A binder for this site on the dinitrogenase iron-molybdenum cofactor biosynthesis protein from Methanomicrobiales faces a mixed surface. Its helices and loops place small nonpolar side chains beside charged and polar ones, and covering a polar group means replacing the hydrogen bonds it makes with water. All structures and binding effects described here are computed, not measured.

Target sequence: MRICITSKGTDPQDPVEERFGRSPYFLIIDQKTGKWTAVTNPVAADVGGVGPRAAQLLVDNDVSVVITGNVGGNARTALESAGIDVFLVREAATAASAYELYQKGSLQPLF

Starting nanobody (VHH): QVQLVESGGGLVQAGGSLRLSCVVSGSISGIGITGWYRQAPGKQRELVAAILTNGGTFYVDSVKGRFTISKDNAKKTVYLQMNSLKPEDTADYFCNLFGAVNDIKDVWGQGTQVTVSS

Predicted starting complex, target first:
């Protein structure tokens, strides 16, 4: 299973980015291998269609879970329709710590 | 190269229906998000509906329940079924492919005009 955390940087120790669609990076961990991959989000500065386009980027990367601070209504609809589960994080400083909270069952699902 | 050709626009009375088609030509069909955008005179182009490669869909609130986006992968065609049309739906409608394929950012069709008379 591949899990995305929205991040301000390319390293798992970089800060979580609270916004989903305009996050500069998606950090993806493969639970099977434990390996992190950083994906630059090319739509972060787009004027429209950001949420659904960001959801498509996660589909392209075989992501089934996203961990983020908030999700706009358009992005929520796209993620839900794409079958991607969303967990909200408020107290994690880094992508790595957000992932640990997810593994412990400590994050709230958005839907 | 990838090309998008829209069709199905026209003049229709309020309450009527139209079905827009977007034919995708080229080798990369089905590997990106396809969306319908519209632009009314004097307004910015806005997203109306989108369909993801895995079948997930999105609609702007003003068209929910009235418009349905779908695709036929065999025909490389994306459709927008527009029911219960209102004068406010009058616009140029553009098909867009935002590719996850390397070297493709945005591909736009030429547009098809939809005019809804009262």
């Amino acid at each position: 299973m591949r899990i995305c955390i929205t991040s301000k940087g390319t390293d798992p120790q970089d800060p979580v980015e609270e916004r989903f669609g305009r996050s500069p990076y998606f950090l993806i961990i493969d639970q099977k291998t434990g390996k992190w991959t950083a994906v630059t989000n090319p739509v972060a500065a787009d004027v429209g269609g950001v949420g659904p386009r960001a959801a498509q980027l996660l589909v392209d990367n075989d992501v089934s879970v996203v961990i983020t601070g908030n999700v706009g209504g358009n992005a929520r609809t796209a993620l839900e329709s794409a079958g991607i589960d969303v967990f909200l994080v408020r107290e994690a400083a880094t992508a790595a710590s957000a992932y640990e909270l997810y593994q412990k069952g400590s994050l709230q699902p958005l839907f | 190269q990838v090309q998008l050709v829209e069709s199905g626009g026209g003049l229709v009375q309020a309450g009527g229906s139209l079905r827009l088609s977007c034919v995708v030509s080229g080798s990369i069909s089905g590997i990106g998000i396809t969306g319908w955008y519209r632009q009314a005179p004097g307004k910015q182009r806005e997203l109306v509906a989108a369909i993801l490669t895995n079948g997930g869909t999105f609609y702007v609130d003003s068209v929910k329940g009235r418009f349905t986006i779908s695709k036929d992968n065999a025909k490389k065609t994306v459709y927008l079924q527009m029911n219960s049309l209102k004068p406010e739906d009058t616009a140029d409608y553009f098909c867009n492919l935002f590719g996850a394929v390397n070297d493709i950012k945005d591909v736009w069709g030429q547009g098809t005009q939809v005019t809804v008379s009262s």

Numbering runs sequentially along each chain, without an antibody scheme. Residues belong to the binder unless marked as the target's. Each design is built on and compared with the working design, the best so far.

What do I33N in CDR1 and L52Q in CDR2 do?

Result: The design ranks far worse. Ile33 lies against target Pro52, Arg53 and Gln56, and Leu52 against target Ala55 and Gln56. With two amides in their place, no reliable pose emerges, perhaps because this patch needs nonpolar cover.

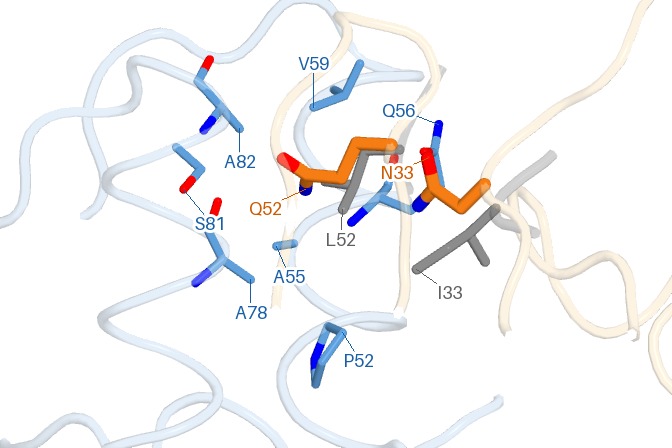
I33N and L52Q are overlaid on the earlier pose near target Pro52, Ala55 and Gln56, with old side chains gray, new ones orange and target residues blue. In every panel, a dashed line is a polar contact in that particular model; the text counts only contacts that most of the models share.

How do G32N in CDR1 and N96G in CDR3 fare?

Result: Computed binding goes down sharply. Gly32 only grazes target Gln56, whereas Asn96 hydrogen-bonds to target Arg53. Glycine has no side chain to offer that bond, though either change could explain why the binder's placement becomes uncertain.

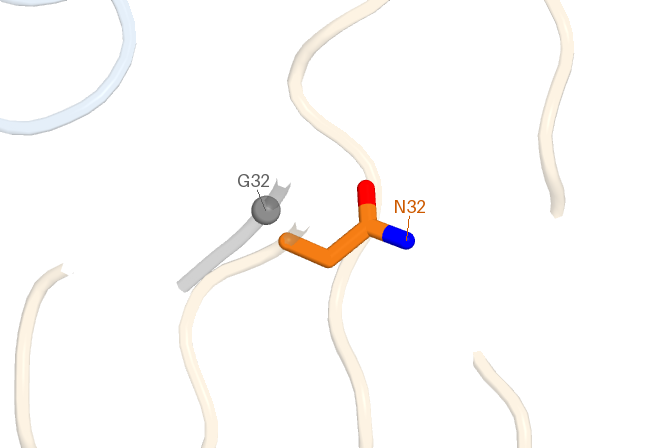
G32N is shown with no target residue close enough to draw.

What follows from F58N in CDR2 and F98Q in CDR3?

Result: The pair is expected to hurt badly. Phe58 covers target Pro52, Asn74 and Thr77, while Phe98 rests on target Val43 and Arg53. Small amides probably cannot replace these broad rings, and no dependable complex is predicted.

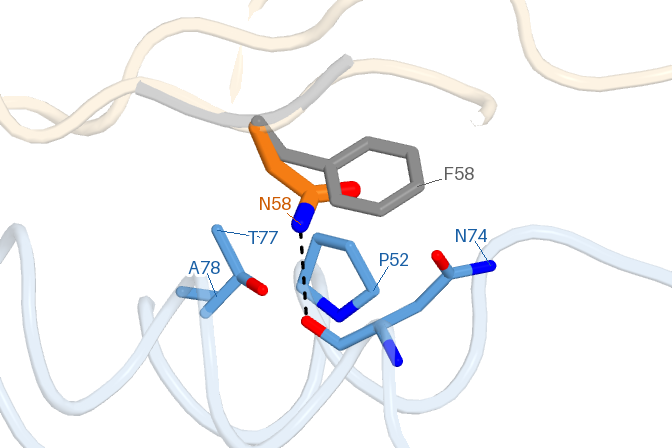
F58N appears beside target Pro52, Asn74, Thr77 and Ala78.

What about T53V and N54Y, both in CDR2?

Result: They are predicted to diminish binding greatly. Thr53 hydrogen-bonds to target Gln56, and Asn54 to the backbone of target Ala82. Valine lacks the hydroxyl and tyrosine is much bulkier than asparagine, which may be why the pose is left in doubt.

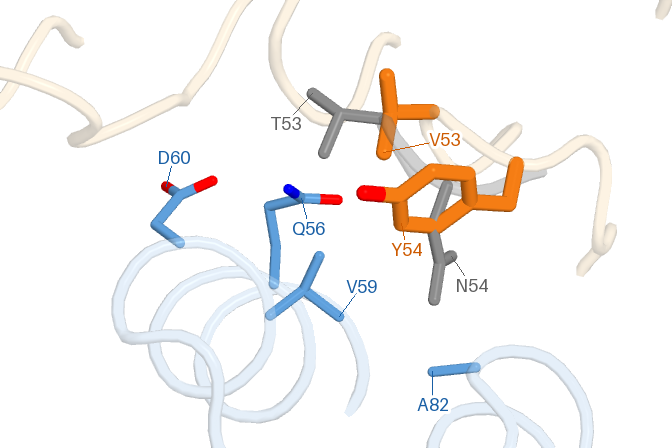
T53V and N54Y are drawn with target Gln56, Val59 and Ala82.

How does the binder respond to L52F and F98Y?

Result: It ranks better, and both changes enter the working design. Phe52 keeps leucine's contacts with target Ala55 and Gln56 and also reaches target Pro52, Ala78, Ser81 and Ala82. Tyr98 keeps the same partners as phenylalanine. Elsewhere, Phe58 gains target Ala78, while Ile33 and framework Tyr37 lose target Arg53. The wider coverage by Phe52 is a plausible cause, but neither change is tested alone.

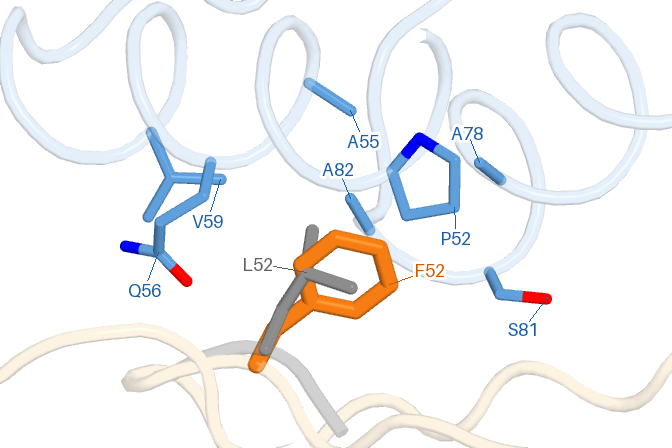
L52F is shown among target Pro52, Ala55, Gln56, Ala78, Ser81 and Ala82.

What happens with I33E and, in CDR3, D106I?

Result: They are expected to reduce affinity severely, and no clear pose remains. A charge replaces the nonpolar contact with target Pro52 and Gln56, while isoleucine cannot form the salt bridge that Asp106 makes with target Arg53. Either could be costly.

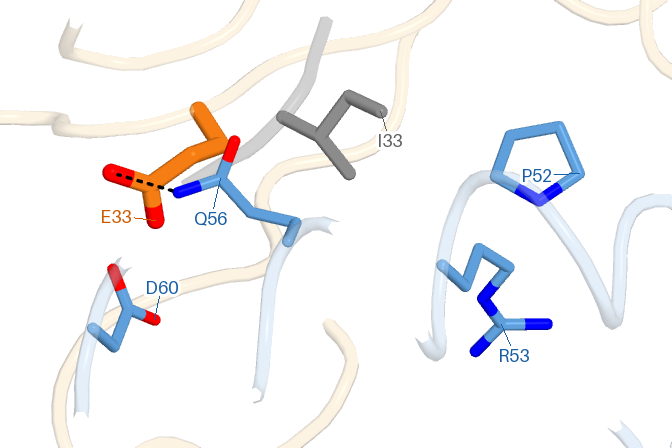
I33E appears near target Pro52, Arg53 and Gln56.

What does T53S do?

Result: Computed binding goes up, and Ser53 is carried forward. Serine keeps both hydrogen bonds to target Gln56, one involving backbone, and sheds threonine's methyl group and its packing against that residue. The contacts alone do not explain the gain.

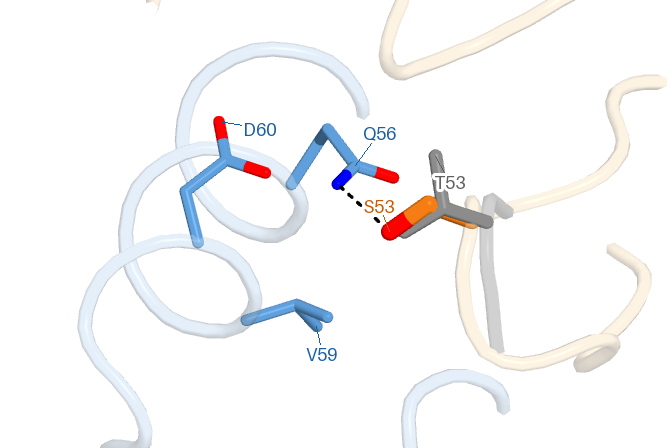
T53S is drawn with target Gln56, Val59 and Asp60.

How do I33F and Y98L compare with the working design?

Result: They rank far worse. Phe33 adds contact with target Arg53 and Tyr37 regains its bond there, but Leu98 scarcely reaches the arginine that tyrosine lay against. Asp106 also ends up near target Asp46. Lost ring packing and repulsion between the acids may outweigh the gains.

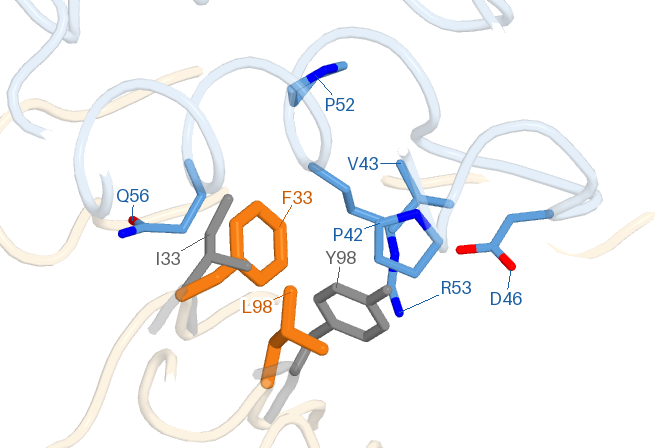
I33F and Y98L are shown with target Val43, Asp46, Pro52, Arg53 and Gln56.

What comes of S53Y with N54P?

Result: Predicted binding falls steeply, with no trustworthy pose. The original pair hydrogen-bonds to target Gln56 and Ala82. A large ring may not fit where serine does, and proline both restricts the loop and lacks a hydrogen-bond donor.

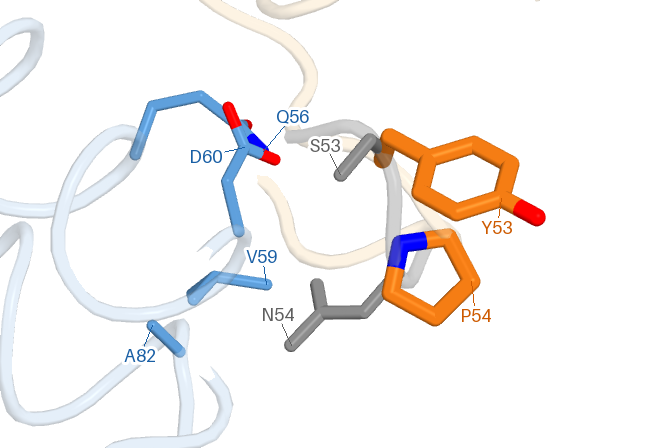
S53Y and N54P appear beside target Gln56, Val59 and Ala82.

What is the effect of T57I in CDR2 with Y98E?

Result: The pair is expected to hurt greatly, and the binder cannot be placed with confidence. Thr57 makes a backbone hydrogen bond with target Ser81, and Tyr98 lies on target Val43 and Arg53. Glutamate could in principle pair with the arginine, but charge may be a poor substitute for a ring.

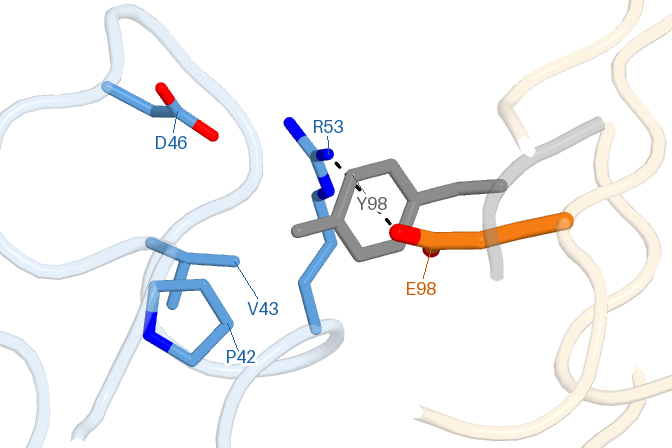
Y98E is drawn near target Val43, Asp46 and Arg53.

What do I33L and, in CDR3, A100G bring?

Result: They are predicted to boost binding, and both join the working design. Leu33 keeps target Pro52 and Gln56, adding contact with target Arg53 and a backbone hydrogen bond with the glutamine. Where Ala100 only brushed target Pro42 and Leu57, Gly100 makes a backbone hydrogen bond with target Asp60. Val101 meets that aspartate too, Tyr98 trades target Val43 for target Leu57, and Tyr37 again bonds to target Arg53. Glycine's flexibility may let CDR3 settle closer, though the credit cannot be divided.

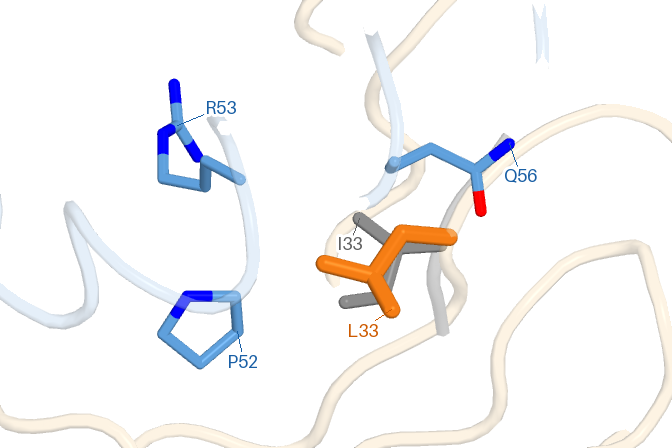
I33L is shown with target Pro52, Arg53 and Gln56.

How do Y98L and G99S fare together?

Result: The design ranks worse. Leu98 keeps target Arg53 but loses target Leu57, and Ser99 makes no lasting contact where glycine lightly touched the target. The bond from Gly100 to target Asp60 disappears and Asp106 nears target Asp46, suggesting that CDR3 shifts.

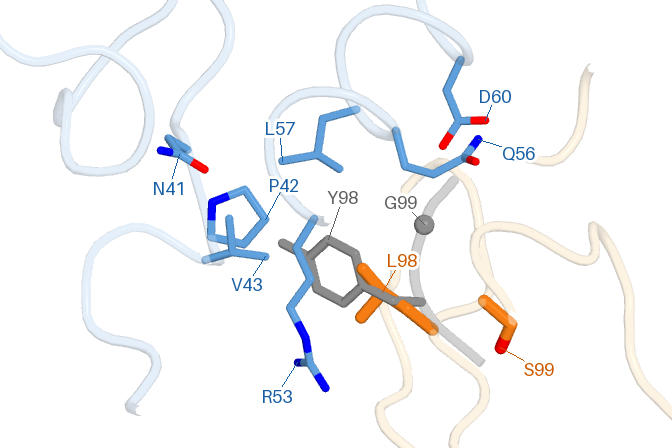
Y98L and G99S appear near target Arg53, Gln56, Leu57 and Asp60.

What about G100R and I104F, both in CDR3?

Result: Computed binding goes down. Arg100 exchanges the backbone bond with target Asp60 for a salt bridge, but Phe104 loses isoleucine's hold on target Pro42 and Leu57. Leu33, Tyr98 and Val101 also give up contacts, and the new charge pair seems too little to compensate.

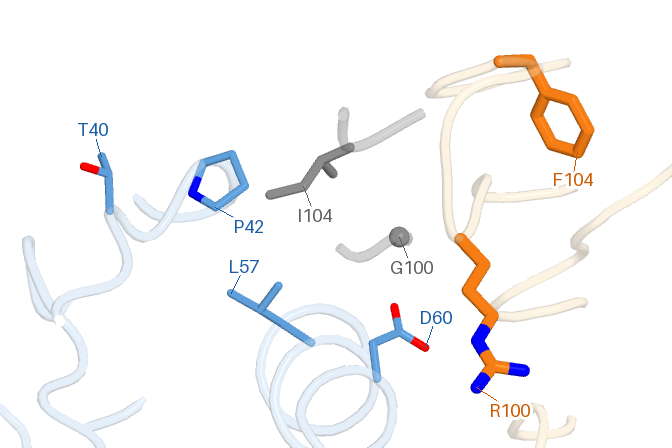
G100R and I104F are drawn with target Pro42, Leu57 and Asp60.

What follows from T57D and F58L?

Result: They are expected to reduce affinity markedly. Asp57 preserves the backbone bond with target Ser81. Leu58 keeps target Pro52 and Ala78 but misses target Asn74 and Thr77, and framework residues Tyr37 and Leu47 lose contacts. The missing ring is a likely cause, although the added charge may contribute.

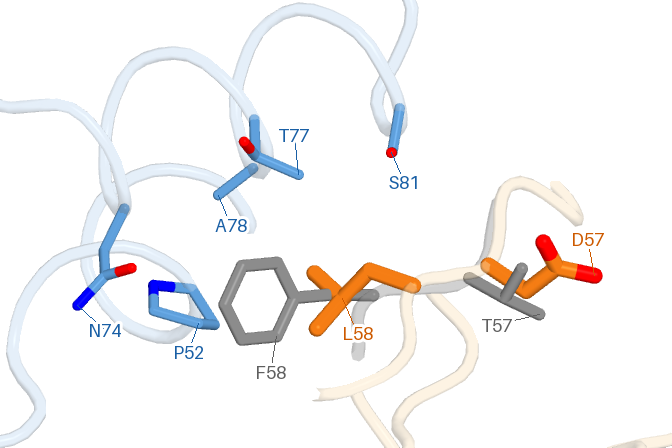
T57D and F58L are shown beside target Pro52, Asn74, Thr77, Ala78 and Ser81.

What does Y98L do by itself?

Result: It is predicted to diminish binding. Leucine still meets target Arg53, but positions 98 and 104 both lose target Leu57, and Gly100 loses its bond to target Asp60. This isolated change suggests that tyrosine spans the arginine and leucine and helps seat the rest of CDR3.

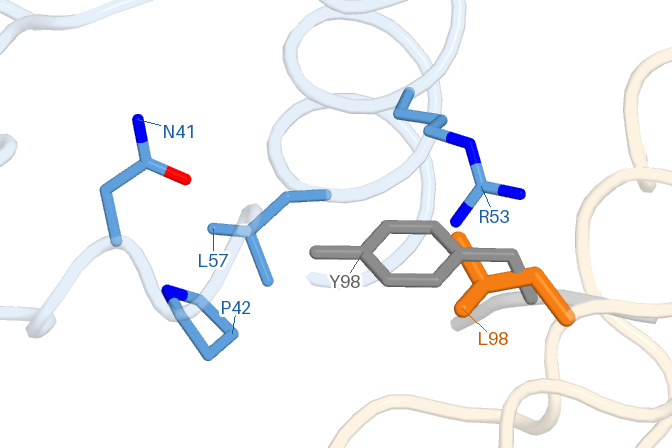
Y98L appears with target Pro42, Arg53 and Leu57.

How does the binder respond to G100L and I104E?

Result: It ranks far worse. Leu100 merely skims target Asp60, without glycine's backbone bond, and Glu104 comes away from target Pro42 and Leu57. That nonpolar pair is probably a poor partner for a carboxylate, and a side chain at 100 may also disturb the loop.

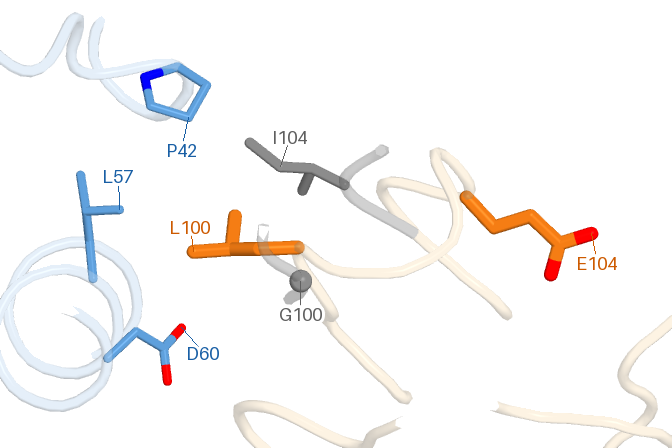
G100L and I104E are shown near target Pro42, Leu57 and Asp60, with the old binder overlaid on the new pose.

What happens with N96Q?

Result: Computed binding goes down steeply. Glutamine carries the same amide as asparagine on a chain one carbon longer, yet it loses the hydrogen bond to target Arg53. Tyr37 loses its bond to that arginine as well, and Leu33 its backbone bond with target Gln56. Exact reach appears to matter here.

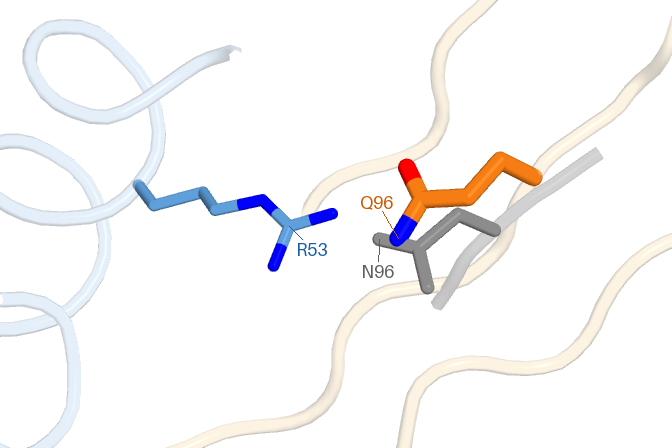
N96Q is drawn beside target Arg53.

What comes of F58L with G99A?

Result: The pair is expected to hurt substantially. Leu58 touches target Thr77 and Ser81 but leaves target Pro52, Asn74 and Ala78, while Ala99 finds no stable partner. Tyr37 and Leu47 lose contacts, as in the other F58L design, which points to the ring without isolating it.

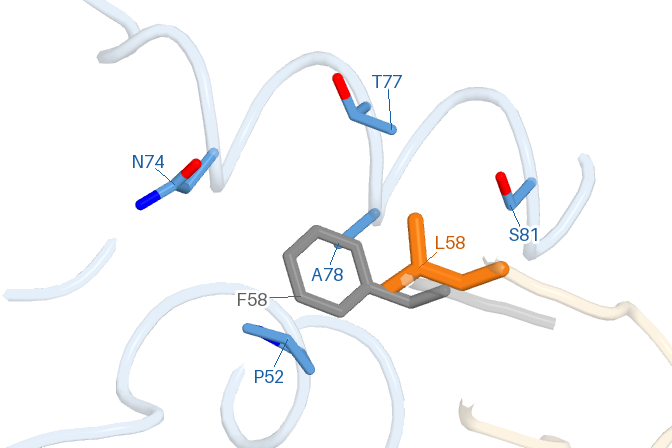
F58L appears among target Pro52, Asn74, Thr77, Ala78 and Ser81.

What is the effect of S53N and F58E?

Result: They are predicted to diminish binding sharply. Asn53 loses serine's hydrogen bonds to target Gln56. Glu58 keeps target Pro52 and Thr77 and bonds to the backbone of target Ala78, but no longer covers target Asn74. The new bond apparently cannot repay these losses.

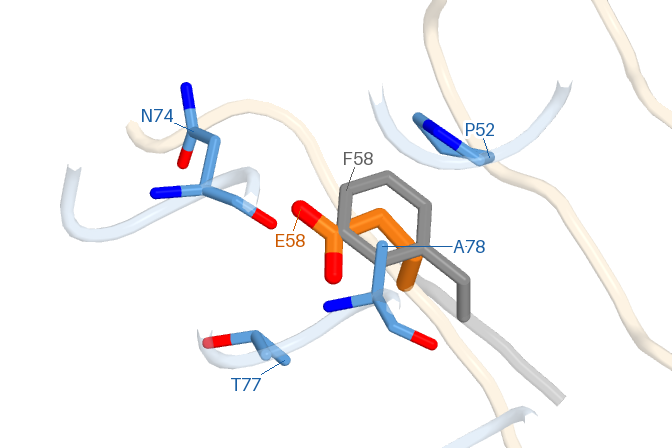
F58E is shown with target Pro52, Asn74, Thr77 and Ala78.

The best design overall carries I33L, L52F, T53S, F98Y and A100G. It ranks far better than the start, and its interface is predicted with confidence.

Final sequence: QVQLVESGGGLVQAGGSLRLSCVVSGSISGIGLTGWYRQAPGKQRELVAAIFSNGGTFYVDSVKGRFTISKDNAKKTVYLQMNSLKPEDTADYFCNLYGGVNDIKDVWGQGTQVTVSS

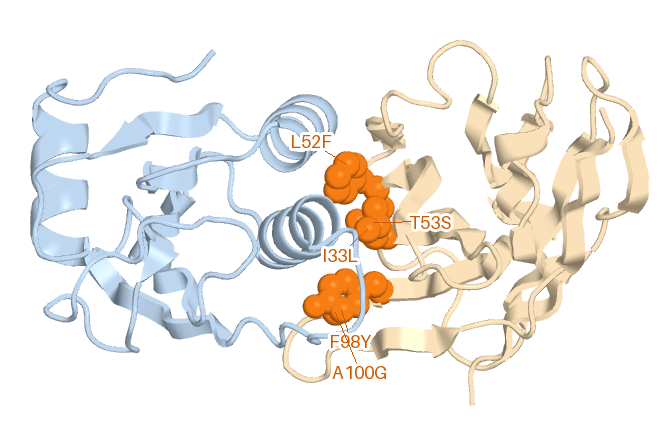
The whole final complex shows the target in pale blue and the binder in pale orange, with side chains that differ from the start as orange spheres.

The predictions favor nonpolar cover around target Pro52: leucine at binder position 33, framework Leu47, and phenylalanines at 52 and 58 that extend to target Ala78. They favor short polar side chains nearby, with Ser53 bonding to target Gln56 and Asn54 to the backbone of target Ala82.

Target Arg53 is best served by hydrogen bonds from Tyr37 and Asn96, a salt bridge from Asp106 and an aromatic ring at 98. Farther along CDR3, the favored arrangement has Gly100 bonding through backbone with target Asp60, and Ile104 covering target Pro42 and Leu57.

The clearest things to avoid, each tested alone, are glutamine at 96 and leucine at 98. With less certainty, the paired changes also argue against polar or charged side chains at 33, 52, 58 and 104, and against added bulk at 53, 54, 99 and 100.